The target is the POTRA domain of outer membrane protein assembly factor BamA from Haemophilus influenzae.

Target sequence: YDLRSARIIGNLGGMSAELEPLLSALHLNDTFRRSDIADVENAIKAKLGERGYGSATVNSVPDFDDANKTLAITLVVDAG

Starting minibinder sequence: SPAEILEEFIEDKEEKIRRNPGQGFIAGPLLLSLEKSKNKVEKKDIIKLAEKTLKILDKIKTKNPEEIKEIKKKIKEIIKEAKS

This is the structural model for those sequences.
């Protein structure tokens, strides 16, 4: 499956502009790698931690397009 | 396969709960993962993974049991629809 898209939703602690660029590390239209998603999750948590959100959570959700063999990822954030 | 990928996402959250049963905001993502996948994975696989998810939710130490109860109800509806 190829990674079609990724997005961040939820409680971003007002940091949307700082978190959105972290998605640029993902390789869209290339083979999906779970490790890439884990790396972005950790980057989001680290950025939130810098701003005082030390208990932030990030959880990813897949959305498959079986016809095109792609998936979209939604990163659900709760800054805490 | 999409069922295998979905299982990996669910197992990642199971590990998070096992390490910290009191962490918040993990049950919603579990439900959403199943809802997004229920028509895109074989019915036998969605039943198996939804039942696994119900067991995972029983391990959450929550301050909001009504939220967990509602999420479990929705997961049970997914199972019922897949068996129909």
């Amino acid at each position: 499956y190829d990674l079609r898209s990724a997005r961040i939703i939820g409680n971003l602690g007002g940091m949307s502009a700082e978190l959105e660029p972290l998605l640029s590390a993902l390789h869209l239209n290339d083979t999906f790698r779970r490790s890439d998603i884990a790396d972005v999750e950790n980057a989001i948590k680290a950025k939130l931690g810098e701003r005082g959100y030390g208990s932030a959570t990030v959880n990813s959700v897949p959305d498959f397009d079986d016809a095109n063999k792609t998936l979209a990822i939604t990163l659900v954030v709760d800054a805490g | 396969s999409p069922a295998e990928i979905l299982e990996e996402f669910i197992e990642d959250k199971e590990e998070k709960i096992r390490r910290n049963p009191g962490q918040g905001f993990i049950a919603g993502p579990l439900l959403l993962s199943l809802e997004k996948s229920k028509n895109k994975v074989e019915k036998k696989d969605i039943i198996k993974l939804a039942e696994k998810t119900l067991k995972i939710l029983d391990k959450i130490k929550t301050k909001n049991p009504e939220e967990i109860k509602e999420i479990k109800k929705k997961i049970k509806e997914i199972i019922k629809e897949a068996k129909s």

All structures and outcomes here are computational predictions, and none has been confirmed by experiment.

## Step 1: P2A

P2A, at the start of the binder's first helix, gives slightly higher predicted affinity. Alanine rests against the target's Tyr1 and Phe64 just as proline does, so the contacts do not explain the gain, although a methyl group appears sufficient for this aromatic patch. The variant becomes the incumbent, the best design so far and the basis for the next step.

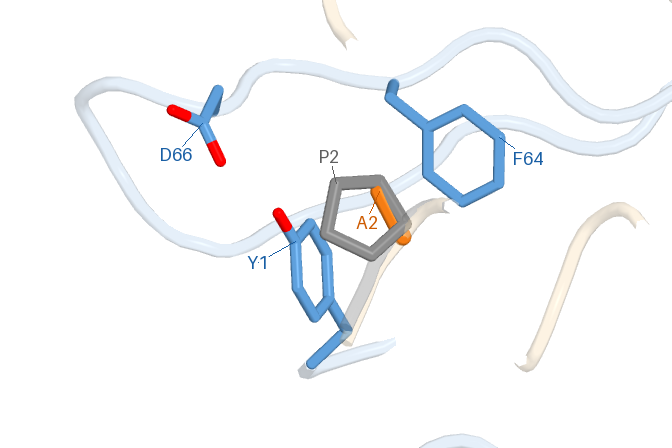
P2A, with the old side chain in gray, the new one in orange, and target residues Tyr1, Phe64 and Asp66 in blue. Throughout, dashed lines are the polar contacts of just the one model drawn; the discussion ignores those that don't recur across predictions.

## Step 2: Q23K

The binder loop substitution Q23K is expected to hurt slightly. Lysine keeps glutamine's contact with target Thr57 and also reaches Ser55. Elsewhere, binder Lys36 loses its salt bridge to target Asp63, and binder Ile5 leaves target Phe32. These losses may outweigh the added contact, and Gln23 stays.

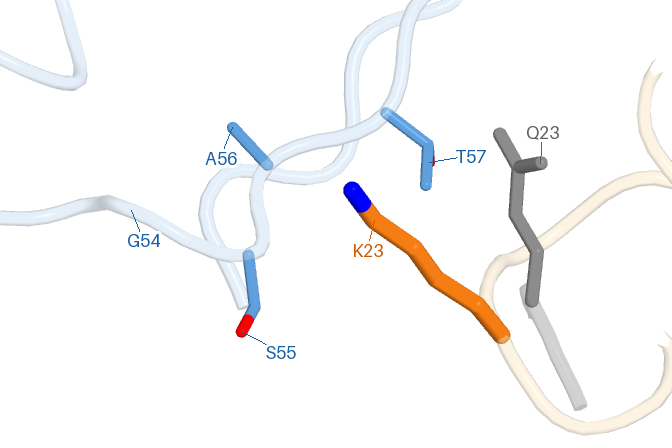
Q23K beside target residues Gly54, Ser55, Ala56 and Thr57.

## Step 3: E8H and S37V

With E8H in helix 1 and S37V in helix 2, the design is far less likely to bind, by the model. Histidine lies against target Arg34, which glutamate only grazes, and valine keeps serine's contact with target Phe64. However, binder Ala2, Ile5 and Leu6 lose contact with target Tyr1, Phe32 and Phe64, respectively. This loosened hydrophobic packing may explain the drop, but neither substitution can be singled out. Both are discarded.

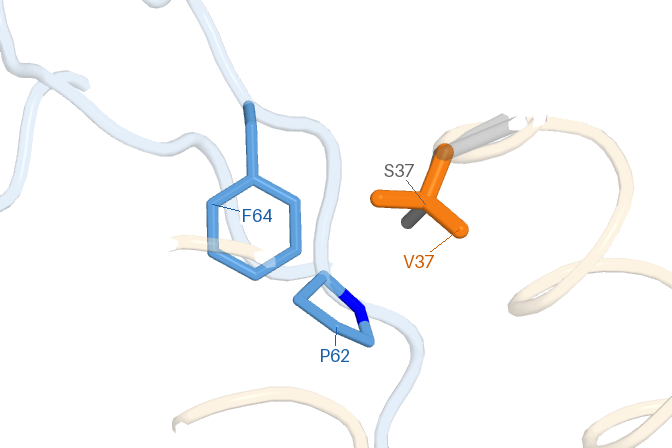
S37V near target residues Pro62 and Phe64.

## Step 4: P29H and S37V

Pairing P29H with S37V, both in helix 2, makes predicted affinity much lower. Where proline leans on target Asn59, histidine hydrogen-bonds to it and touches Val61 and Val76. Binder Val37 scarcely reaches target Phe64. Binder Lys16 and Phe25 lose their hydrogen bonds to Asn59 while Lys13 gains one, suggesting a disturbed polar network. S37V, shared with step 3, could also be responsible. The incumbent stands.

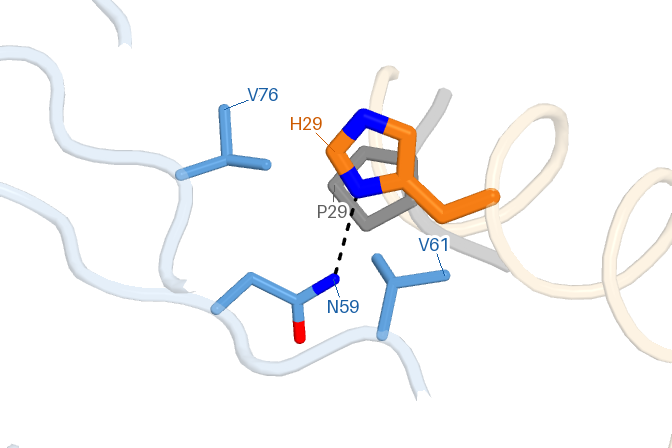
P29H with target residues Asn59, Val61 and Val76.

## Step 5: A2L and Q23S

A2L in helix 1 and Q23S in the loop are together expected to hurt. Leucine retains alanine's aromatic partners but extends to target Asp66, a poor match for a nonpolar side chain. Serine nearly loses glutamine's contact with target Thr57, although binder Gly24 gains a backbone hydrogen bond there. Binder Ile5 again parts from target Phe32, which may contribute. Neither substitution is kept.

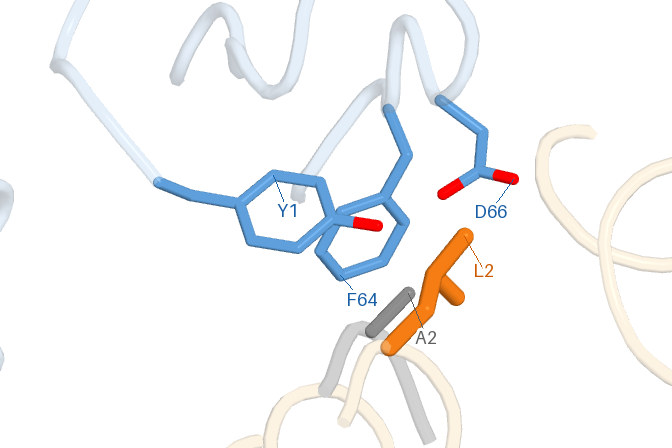
A2L beside target residues Tyr1, Phe64 and Asp66.

## Step 6: K13G and F25S

After K13G in helix 1 and F25S in helix 2, the design is more likely to bind, by the model. Glycine gives up lysine's contact with target Asn59 and its hydrogen bond to the Ser60 backbone. Binder Phe25 touches target Asp78 and makes a backbone hydrogen bond to Asn59, whereas serine bonds to Thr57. Binder Ile26 now settles against Asn59. Removing two large side chains may let the helices fit the target strand better, though their separate effects are unknown. Both enter the incumbent.

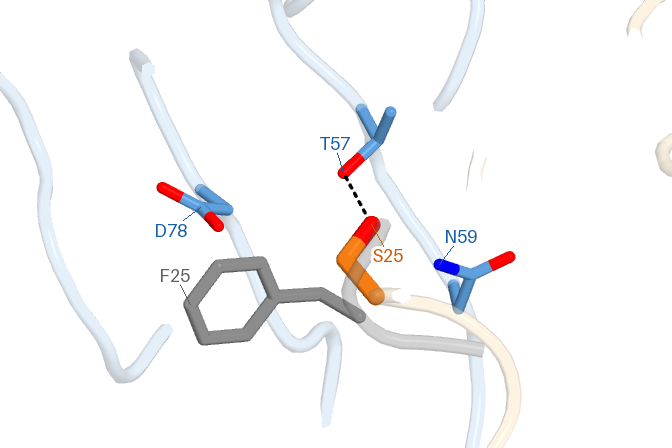
F25S with target residues Thr57, Asn59 and Asp78.

## Step 7: G22R and K36L

G22R in the loop and K36L in helix 2 yield slightly higher predicted affinity, and both are carried forward. Binder position 22 has no stable target contact before or after. Leucine still lies against target Asp63 but cannot form lysine's salt bridge. That bridge seems dispensable, perhaps because binder Lys40 also pairs with Asp63. The contacts leave the gain itself unexplained.

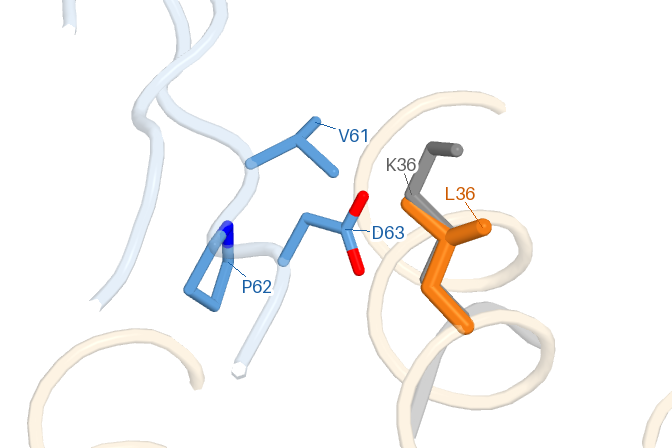
K36L alongside target residues Val61, Pro62 and Asp63.

## Step 8: F9Y and L36W

Combining F9Y in helix 1 with L36W in helix 2 lowers predicted affinity. Tyrosine meets the same target residues as phenylalanine: Phe32, Arg34, Ser60, Pro62 and Ile73. Tryptophan adds target Val61 to leucine's contact with Asp63. Burying a hydroxyl in a largely nonpolar pocket may be costly, or the indole may fit poorly. The incumbent keeps Phe9 and Leu36.

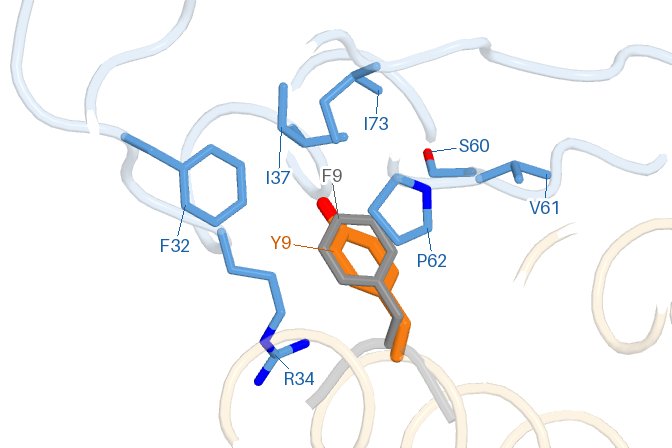
F9Y among target residues including Phe32, Arg34, Ser60, Pro62 and Ile73.

## Step 9: I5F and P29F

I5F in helix 1 together with P29F in helix 2 is expected to hurt greatly. Binder Phe5 keeps isoleucine's target partners, Tyr1, Phe32 and Phe64, while binder Phe29 adds target Val61 to proline's Asn59 and Val76. Along helix 2, however, Ser25, Ile26 and Leu36 lose their interactions with target Thr57, Asn59 and Asp63, respectively. One or both rings plausibly prop that helix away from the strand, and the pair is dropped.

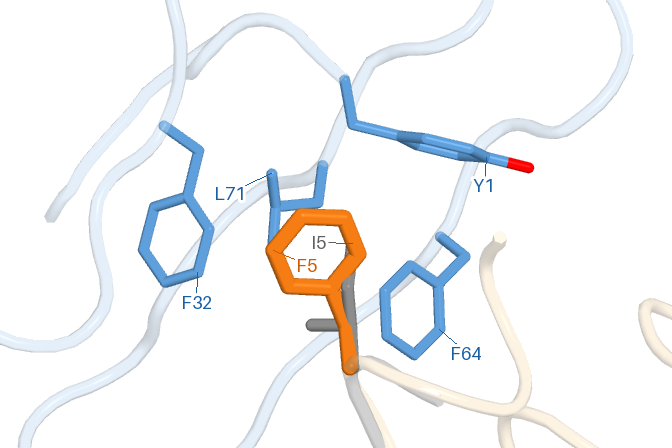
I5F with target residues Tyr1, Phe32, Phe64 and Leu71.

## Step 10: K16Y and L36K

With K16Y in helix 1 and the reversion L36K in helix 2, predicted affinity is far lower. Binder Lys16 forms a salt bridge with target Glu41 and hydrogen-bonds to Asn59 and the Val58 backbone. Tyrosine trades all this for contact with target Thr57, which loses its hydrogen bond to binder Ser25. Binder Lys36 regains its bridge to target Asp63. Because the opposite change at position 36 accompanies only a slight shift in step 7, losing Lys16 is the likelier cause. The incumbent is unchanged.

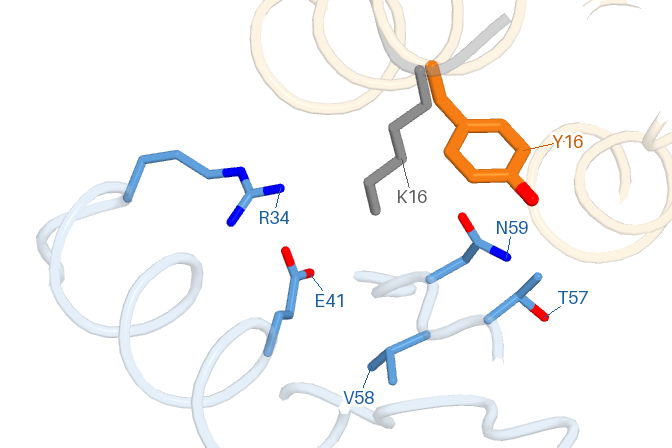
K16Y near target residues Arg34, Glu41, Thr57, Val58 and Asn59.

## Step 11: A2F and K16W

The helix 1 substitutions A2F and K16W leave the design much less likely to bind, by the model. Tryptophan lies against target Lys45 and Thr57 and replaces none of lysine's polar bonds. Phenylalanine reaches past alanine's partners to target Asp65 and Asp66, while binder Ile5 loses target Phe32. Either change could account for the decline, and neither is retained.

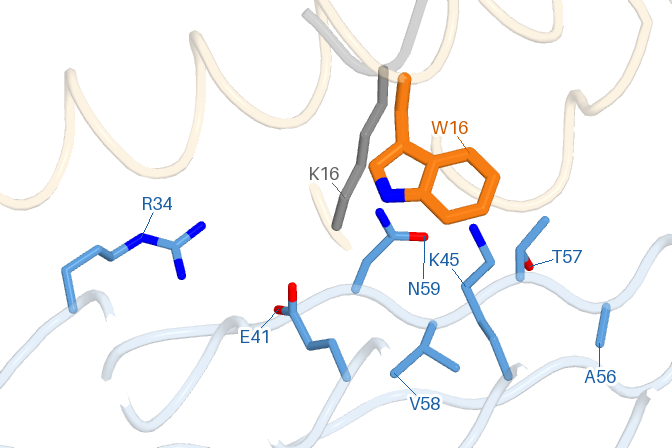
K16W with target residues including Glu41, Lys45, Thr57, Val58 and Asn59.

## Step 12: E11D and A50S

E11D in helix 1 and A50S in helix 3 are expected to help slightly. One shortens an acidic side chain and the other adds a hydroxyl. Neither position touches the target consistently, before or after, so the contacts offer no explanation. Both join the incumbent.

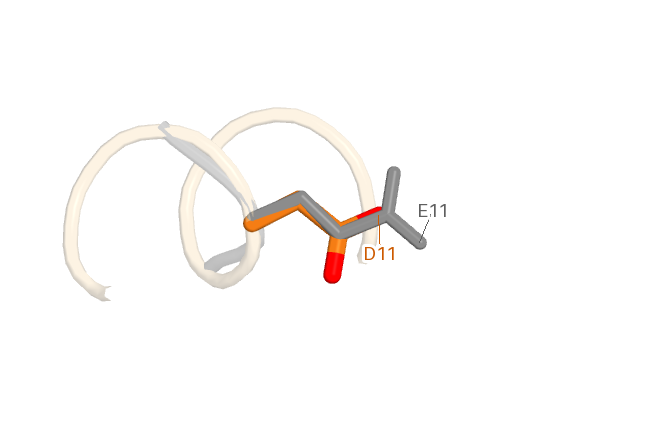
E11D, with no target residue near enough to be drawn.

## Step 13: A2F

On its own, A2F in helix 1 gives far lower predicted affinity. The ring keeps target Tyr1 and Phe64 and again extends to the acidic Asp65 and Asp66, while binder Ile5 separates from target Phe32. The leucine variant shows the same separation, suggesting that bulk at position 2 unseats the start of the helix. A2F could therefore explain step 11 without any contribution from K16W. Ala2 stays.

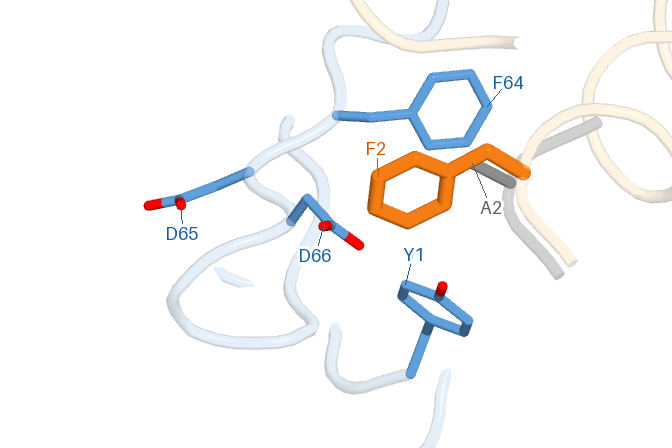
A2F beside target residues Tyr1, Phe64, Asp65 and Asp66.

## Step 14: Q23M and K40A

Two loop substitutions, Q23M and K40A, leave predicted affinity about the same. Methionine touches target Thr57 as glutamine does. Alanine forfeits lysine's salt bridge to target Asp63 and its hydrogen bond to the Phe64 backbone, and only brushes Phe64 and Asp66. Those polar bonds may be worth little in competition with water, unless methionine offsets their loss. The incumbent is retained.

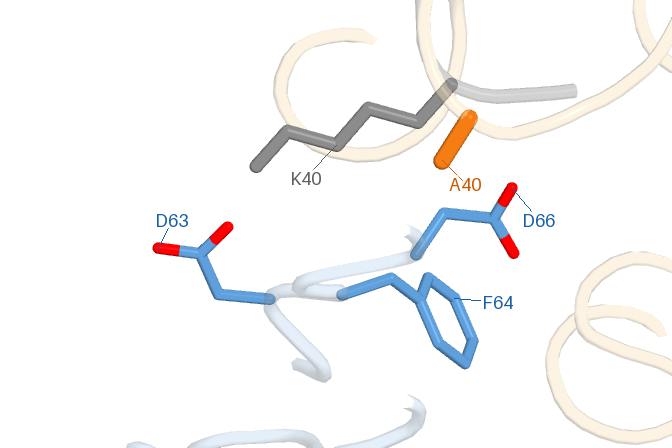
K40A near target residues Asp63, Phe64 and Asp66.

## Step 15: I26V and K48R

With I26V in helix 2 and K48R in helix 3, the design is about as likely to bind as the incumbent, by the model. The shorter valine keeps little of isoleucine's contact with target Asn59, and binder position 48 has no lasting target contact in either form. The Ile26 contact thus appears to be minor. Neither substitution is adopted.

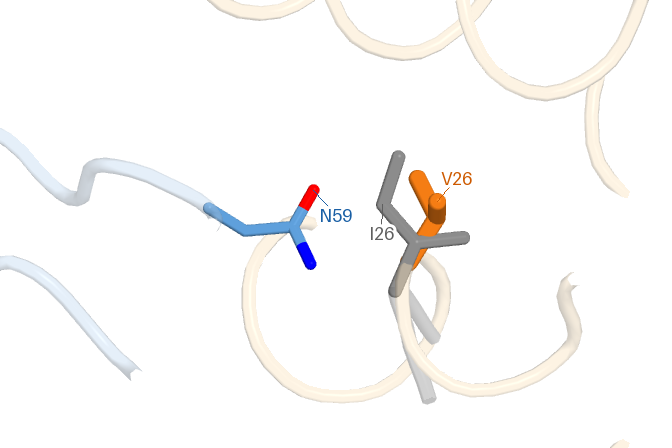
I26V next to target residue Asn59.

## Final design

The best design is the incumbent from step 12, carrying P2A, E11D, K13G, G22R, F25S, K36L and A50S. Its predicted affinity is far higher than that of the starting design, and its interface is modelled with confidence.

Final sequence: SAAEILEEFIDDGEEKIRRNPRQGSIAGPLLLSLELSKNKVEKKDIIKLSEKTLKILDKIKTKNPEEIKEIKKKIKEIIKEAKS

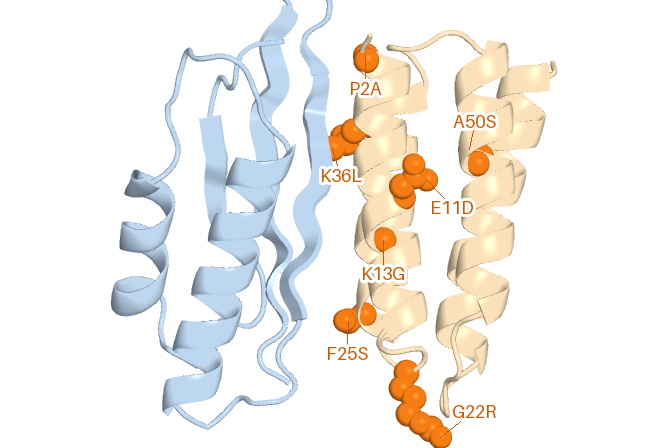
The whole final complex, with the target in pale blue, the binder in pale orange, and side chains that differ from the start as orange spheres.

## What the predictions favor

The predictions favor a closely fitting nonpolar face on helix 1. A small Ala2 and aliphatic Ile5 and Leu6 cover the target's Tyr1, Phe32 and Phe64, while binder Phe9 fills the pocket around target Pro62 and Ile73. Further along, binder Asp12 pairs with target Arg34, and position 16 appears to need a positively charged hydrogen-bond donor, such as lysine, for target Glu41, Val58 and Asn59.

Along the target strand, modest side chains are preferred: binder Gly13 and Ser25 as a pair, with Pro29, Leu32 and Leu36 providing packing. Salt bridges to target Asp63 seem optional. The clearest thing to avoid is bulk at binder position 2. Aromatic replacements at 5, 16, 29 and 36, tyrosine at 9 and valine at 37 also accompany lower predicted affinity, although each is tested only alongside another substitution.